# Tuning a minibinder against a CheW-like domain

The target is a CheW-like domain-containing protein from Agaricicola taiwanensis, possibly just one domain of it. Its site is a set of strands and adjoining loops, where nonpolar side chains lie among charged ones.

Target sequence: MQSNVFAVFEVNGTSCALRTDEVAEFLPLPRLSRPPSLPRMIAGFLNLAGTAIPVIDMDALLGSSRDALAEPGPYAHLILTRPAAGQKTVALLVKRVSEVISSKEAPQPVSDDKTLNGCVSGIIEIGSRSVHILASERLLLEAERQELAALTAAAQVRLGEWHVTH

The starting 89-residue minibinder: SEEETKKDGNVIVTLTRYKDDDDNEEKILLVRLYEIENSEILRRLEFIFPVKDEEEYKEGINKMIDRVELFFDDEEEAQIAIDLLKKLL

The predicted pose of the binder on its target:
Amino acid sequence: MQSNVFAVFEVNGTSCALRTDEVAEFLPLPRLSRPPSLPRMIAGFLNLAGTAIPVIDMDALLGSSRDALAEPGPYAHLILTRPAAGQKTVALLVKRVSEVISSKEAPQPVSDDKTLNGCVSGIIEIGSRSVHILASERLLLEAERQELAALTAAAQVRLGEWHVTH
Amino acid sequence: SEEETKKDGNVIVTLTRYKDDDDNEEKILLVRLYEIENSEILRRLEFIFPVKDEEEYKEGINKMIDRVELFFDDEEEAQIAIDLLKKLL
């Protein structure tokens, strides 16, 4: 049975959420591996039990290219997603998961001009706020997925080289 | 909400339980771990677990224990954090 439980966070001042059944795990932000010359949207790589997991800065991904990226605060979270079949986990860096709530109302449909590049699958109202439900499988364009996969593979090889030296 | 605190040296762990009166569905556990030096917070780690029952609560705490190494370079500090988290089991 699918849960109507949502993790709420802000992206560039917009209230967003993910369904918790799309979330494998919430983590505080650990130190990330950050090789030089990464695209702006990639905050770095998490080494989780020997697996390199790319970390996507959500403000960078969904924001204007003019925005300076703020240093993560003490409440920053990684949201590790449950990948669709055949896809690999990515982690989403947000300033904070501010609440985790259940909602009894069905999400409202989204007009085409309010989709944040097709990422928004619905809207729920919480108090006086409209919260934009993101679909994790829609966050990346195909070209972005391919670039991320290549960079992650390189990060994974470098991680393996460290361990193989013994 | 209910709050529980454990401390050892410069490391403090607090657990906050948010109860949902609605059908005993998922409950939210918020676990904060602080490292403090000279009255300043050097590190604040905030873990979040939606849990449905006591078994998932224990699984959540054990997962935190598995993740502690991500946040500490010093094995002794990591062990202090682990020992504090075990007191929540």

All structures and binding outcomes here are computer predictions, not measurements.

The binder's fourth strand lies against target Phe26, Pro28, Tyr75 and His77, while its first helix meets target Glu25, Leu27, Pro30, Leu46 and Leu48. Each step mutates the working design, meaning the best binder so far.

## E46Q+R67L+F71L

Binder Glu46 and Arg67 form salt bridges with target Arg96 and Glu25, and binder Phe71 rests on target Pro28 and Pro30. What happens when both charges and the ring go?

Computed binding falls steeply, and no reliable complex emerges. The missing charge pairs may matter, but the three effects cannot be separated.

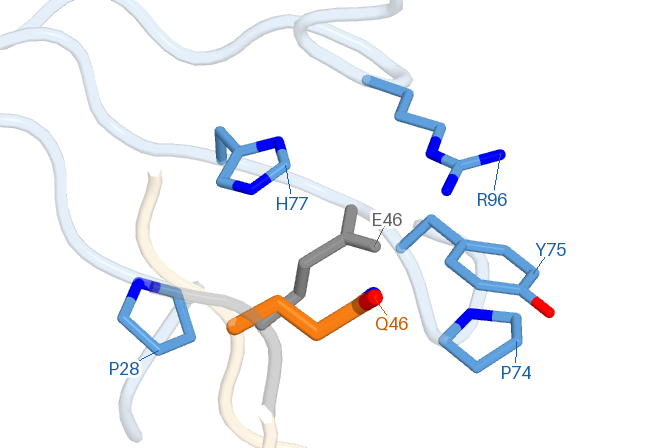
E46Q near target Tyr75, His77 and Arg96, with the old side chain gray, the new one orange and target residues blue. Here and below, any dashes link polar atoms that lie close in one sampled model; the text counts only contacts that most of the models share.

## L45M+E46N+F47L

On the binder's fourth strand, Leu45 and Phe47 touch target Pro28, while Glu46 between them meets target Tyr75, His77 and Arg96. How does this stretch take three replacements?

The predicted loss is large, and the binder's placement becomes uncertain. Asparagine cannot form the salt bridge, and leucine may cover the proline less well than a ring does.

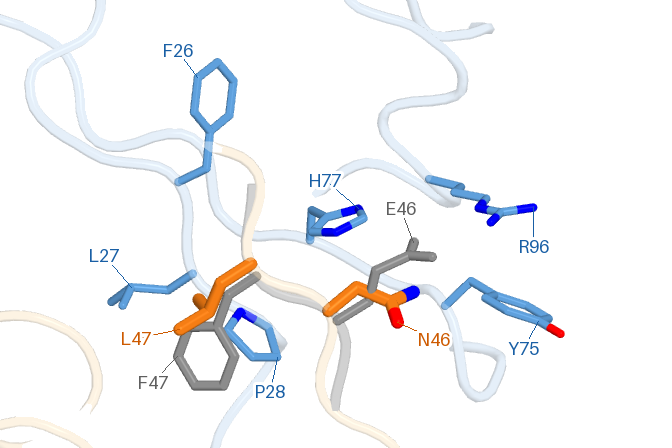
E46N+F47L beside target Pro28, His77 and Arg96.

## R32Y

Arg32, on the binder's third strand, sits near the similarly charged target Arg96. What does a neutral tyrosine do here?

Computed binding drops sharply, leaving no dependable arrangement. Removing an apparent repulsion is evidently not enough, and the contacts do not explain the loss.

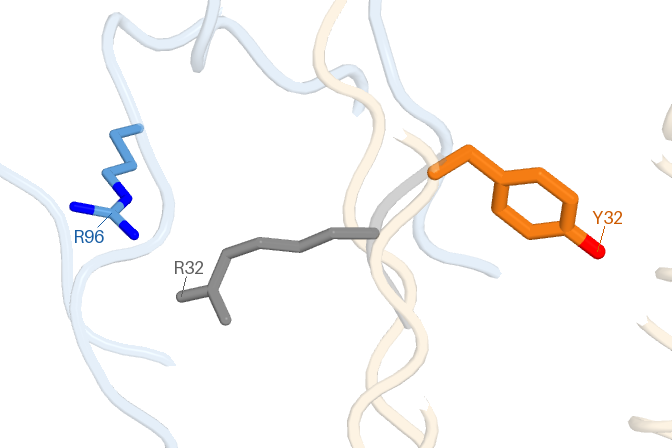
R32Y next to target Arg96.

## E26F+E46Q+F71I

In the binder, loop residue Glu26 grazes target Val5, Glu46 pairs with target Arg96, and Phe71 covers the two target prolines. What follows from replacing all three?

A large predicted loss follows, with no trustworthy fit. E46Q and removal of the ring at 71 echo the first step, though neither is tested alone.

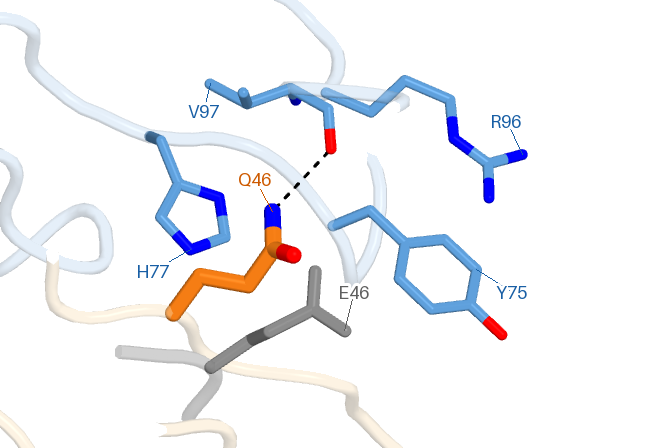
E46Q among target Tyr75, His77, Arg96 and Val97.

## E26D+L45N+F71L

Binder Glu26 brushes target Val5, while binder Leu45 and Phe71 share target Pro28. How do aspartate, asparagine and leucine compare?

Computed binding goes down. Binder Asp26 makes no lasting contact, but Asn45 and Leu71 keep their proline partners. A polar amide and a smaller side chain plausibly suit those nonpolar rings less well.

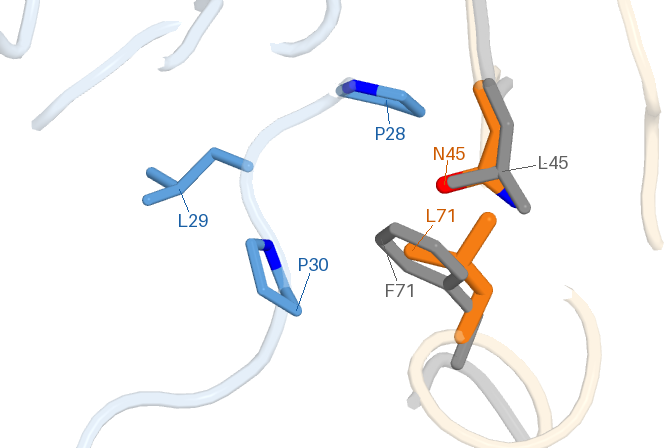
L45N+F71L by target Pro28, Leu29 and Pro30.

## E26D+L45H+E46L+R67L

Binder Glu26 and Leu45 lie by target Val5 and Pro28. What if they change while the binder's salt-bridging Glu46 and Arg67 both become leucine?

The result is a heavy predicted loss without a clear docking position. Leucine cannot pair with target Arg96 or Glu25, which may contribute.

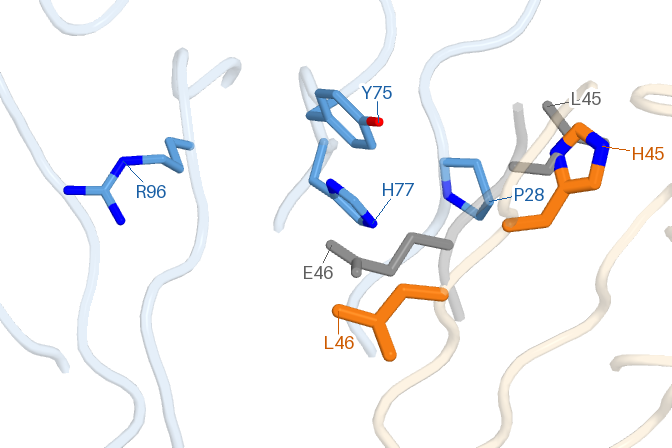
L45H+E46L near target Pro28, His77 and Arg96.

## F47I+R67Y+D73W

Binder Phe47 touches target Pro28, and binder Arg67 and Asp73 pair with target Glu25 and Arg31. How do an isoleucine and two aromatics fare in their places?

Computed binding goes far down, and the complex is too uncertain to read. Aromatic bulk may be a poor substitute for the two salt bridges.

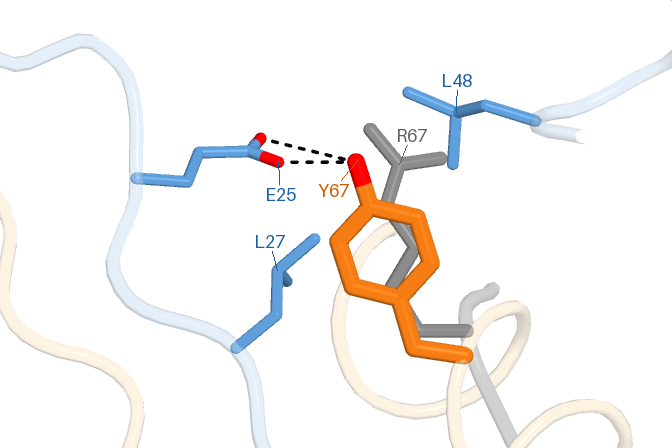
R67Y beside target Glu25, Leu27 and Leu48.

## T14E+D22N+N24D+N62R

Of these four binder residues, only Asp22 steadily touches the target, through a salt bridge from its loop to target Lys104. What does rearranging these charges bring?

It brings a predicted gain, and all four mutations enter the working design. Binder Asn22 and Asp20 now hydrogen-bond to the backbone of target Ser102, although binder Ile48 loses target Phe26. Better loop anchoring could be the reason, but the other mutations may contribute.

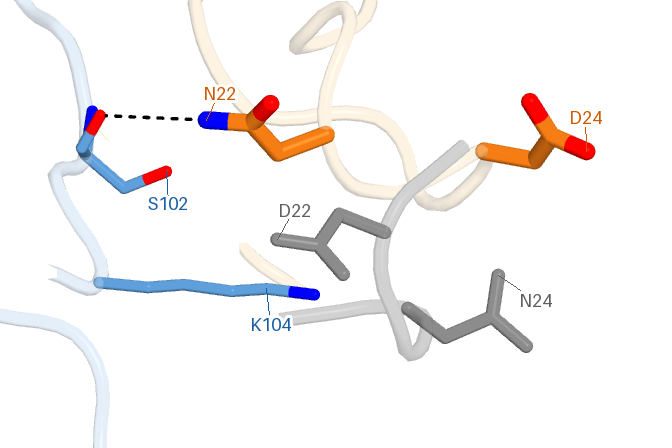
D22N+N24D near target Ser102 and Lys104.

## P50V

Pro50, in the binder's fourth strand, lies against target Phe26 and Val100. What changes with valine?

Computed binding goes up, and the working design takes Val50. It only skims target Thr20 and Val100, but binder Phe47 now reaches target Leu27 and binder Ile48 regains target Phe26. Binder Glu46 stops packing against target Tyr75 and His77. Valine suits strands better than proline, so it probably helps by letting its neighbors settle.

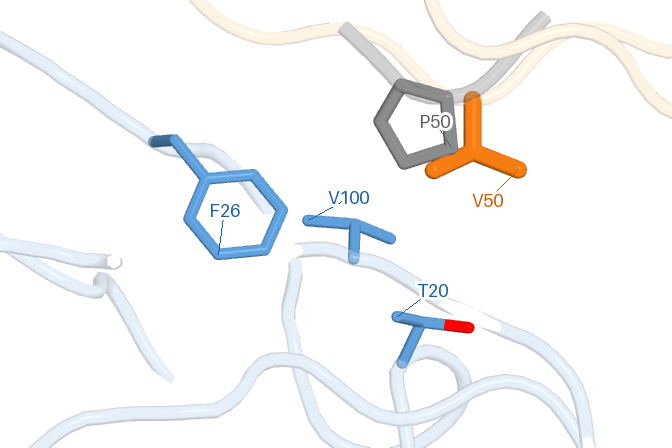
P50V with target Thr20, Phe26 and Val100.

## D20Y+L45Y+I48M+L70Y

Binder Asp20 hydrogen-bonds to target Ser102, and binder Leu45 and Leu70 touch target Pro28 and Leu46. Binder Ile48 nestles among target Phe26, His77 and Val97. What do three tyrosines and a methionine do?

They produce a large predicted loss and no credible complex. The rings may crowd the interface, and methionine may fit less snugly than branched isoleucine.

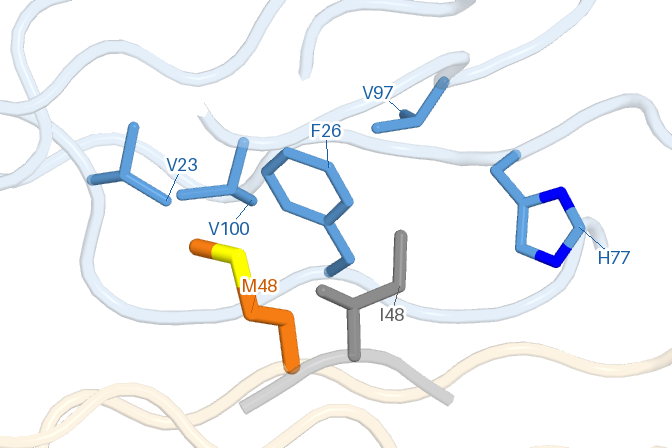
I48M among target Phe26, His77 and Val97.

## N22D+L33I+S39G

Binder Asn22 hydrogen-bonds to target Ser102, whereas binder Leu33 and Ser39 have no regular target partner. What if aspartate returns while those two change?

Computed binding holds about level, so the working design stays. Binder Asp22 leans on target Lys104 instead. This suggests that asparagine here is not the sole source of the earlier gain.

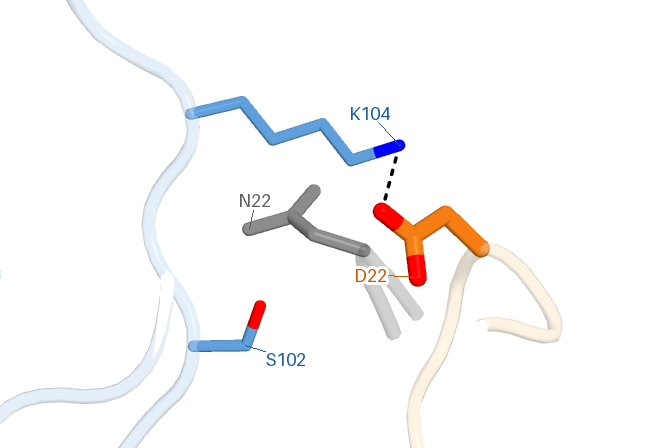
N22D beside target Ser102 and Lys104.

## D20N+I28V+E46W+I48Q

Binder Asp20 and Ile28 contact target Ser102 and Val100. Binder Glu46 has a backbone hydrogen bond to target His77, and binder Ile48 fills the patch around target Phe26. How does changing all four play out?

Computed binding plunges, with no dependable placement. Polar glutamine on a largely nonpolar patch is one possible cause, and tryptophan's bulk is another.

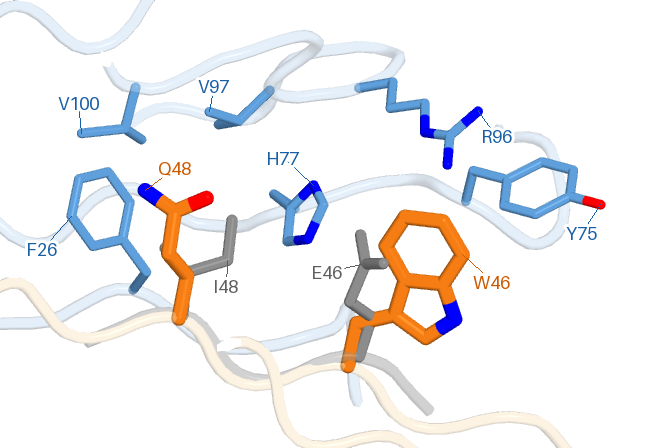
E46W+I48Q near target Phe26, His77, Arg96 and Val97.

## N22A+L45M+R67W+D73V

Binder Asn22 and Leu45 meet target Ser102 and Pro28, while binder Arg67 and Asp73 bridge to target Glu25 and Arg31. What happens when all four positions are nonpolar?

The predicted loss is large. Binder Met45 keeps the proline and Trp67 lies on target Glu25, Leu27 and Leu48, but binder Ala22 and Val73 hardly reach their partners. Binder Leu70 also leaves target Leu46. Binder Lys63 takes over the bridge to target Glu25, apparently without making up for the lost polar contacts.

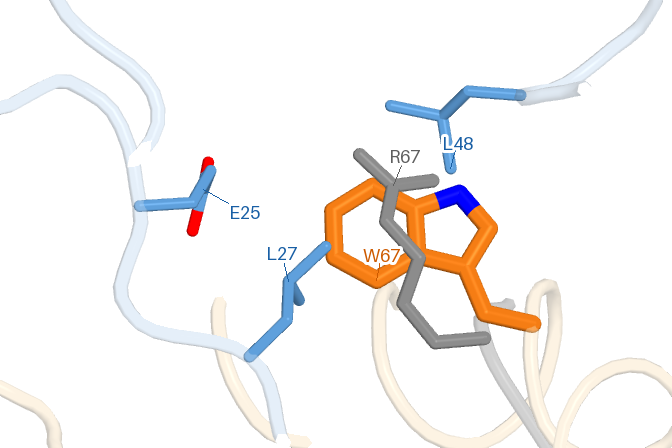
R67W with target Glu25, Leu27 and Leu48.

## F71V

Phe71, on the binder's first helix, spans target Pro28 and Pro30. How does valine serve there?

Computed binding goes down sharply. Binder Val71 still touches both prolines, but neighboring Leu70 loses target Leu46. The broad ring probably covers the prolines better and helps seat the helix.

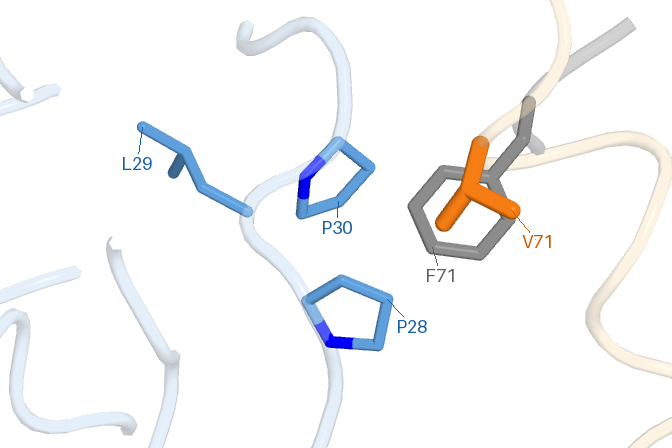
F71V by target Pro28, Leu29 and Pro30.

## V50N

Binder Val50 makes only glancing contact with target Thr20 and Val100. What is the effect of asparagine?

It causes a large predicted loss, and the binder cannot be placed reliably. Asparagine, like proline, favors strands less than valine does, and it also lacks the nonpolar character of both. Either property may matter.

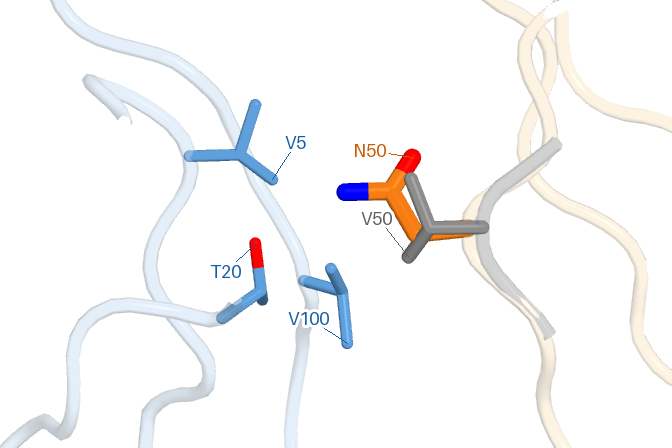
V50N near target Val5, Thr20 and Val100.

## E26L+K52R+F71Y

In the binder's loops, Glu26 grazes target Val5 and Lys52 has no steady partner. Binder Phe71 covers the target prolines. What do leucine, arginine and tyrosine bring?

Computed binding rises, and all three join the working design. Binder Tyr71 keeps both prolines and adds a hydrogen bond to the backbone of target Pro28. Binder Leu26 settles against target Val5, which binder Arg52 brushes. Both the added hydroxyl and the nonpolar contact could help, though neither is isolated.

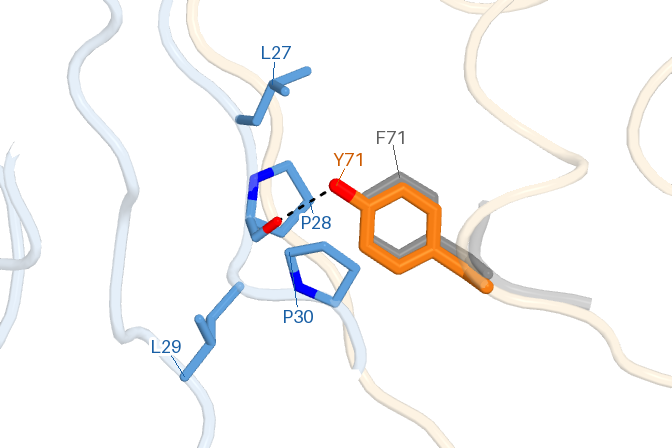
F71Y beside target Leu27, Pro28 and Pro30.

## R44M+I48Y+L70V+Y71L

Binder Arg44, Ile48, Leu70 and Tyr71 touch target Tyr75, the Phe26 patch, Leu46 and the prolines, respectively. What if position 48 grows while the others shrink?

Computed binding falls a long way, leaving no convincing complex. Leucine at 71 gives up the ring and its hydroxyl, and tyrosine may be too big at 48.

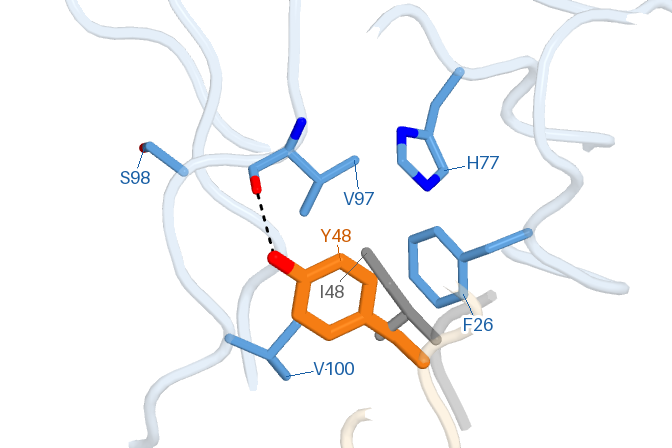
I48Y among target Phe26, His77 and Val97.

## What the predictions favor

The best design carries T14E+D22N+N24D+E26L+P50V+K52R+N62R+F71Y, a large predicted gain over the start, with a confidently modelled interface.

Its sequence: SEEETKKDGNVIVELTRYKDDNDDELKILLVRLYEIENSEILRRLEFIFVVRDEEEYKEGIRKMIDRVELYFDDEEEAQIAIDLLKKLL

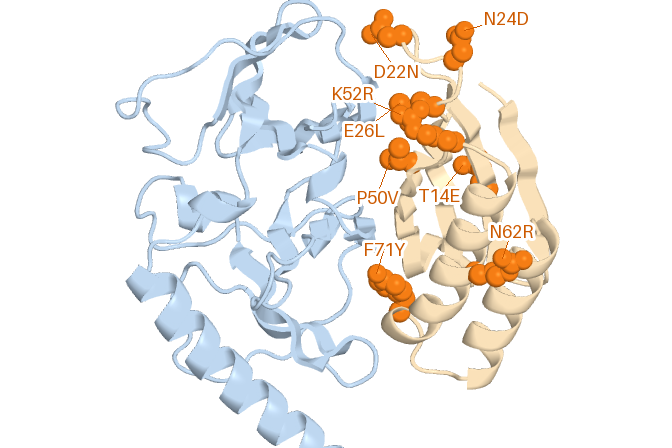
The final complex, with the target pale blue, the binder pale orange and side chains that differ from the start as orange spheres.

Along the binder's fourth strand, the predictions favor nonpolar Leu45 and Phe47 on target Pro28, and Ile48 against target Phe26, His77 and Val97. They also favor acidic Glu46 facing target Arg96, and strand-friendly valine at 50. On the helix, they favor an aromatic ring at 71 over the target prolines, Leu70 on target Leu46, and Arg67 paired with target Glu25.

In its loops, the best design places Asp20 and Asn22 at target Ser102, Leu26 on target Val5, and Asp73 opposite target Arg31, though position 22 seems to accept aspartate too.

Single mutations argue against tyrosine at binder position 32, asparagine at 50 and valine at 71. Combined mutations argue, less specifically, against replacing Ile48 or trading the charges at 46, 67 and 73 for neutral side chains.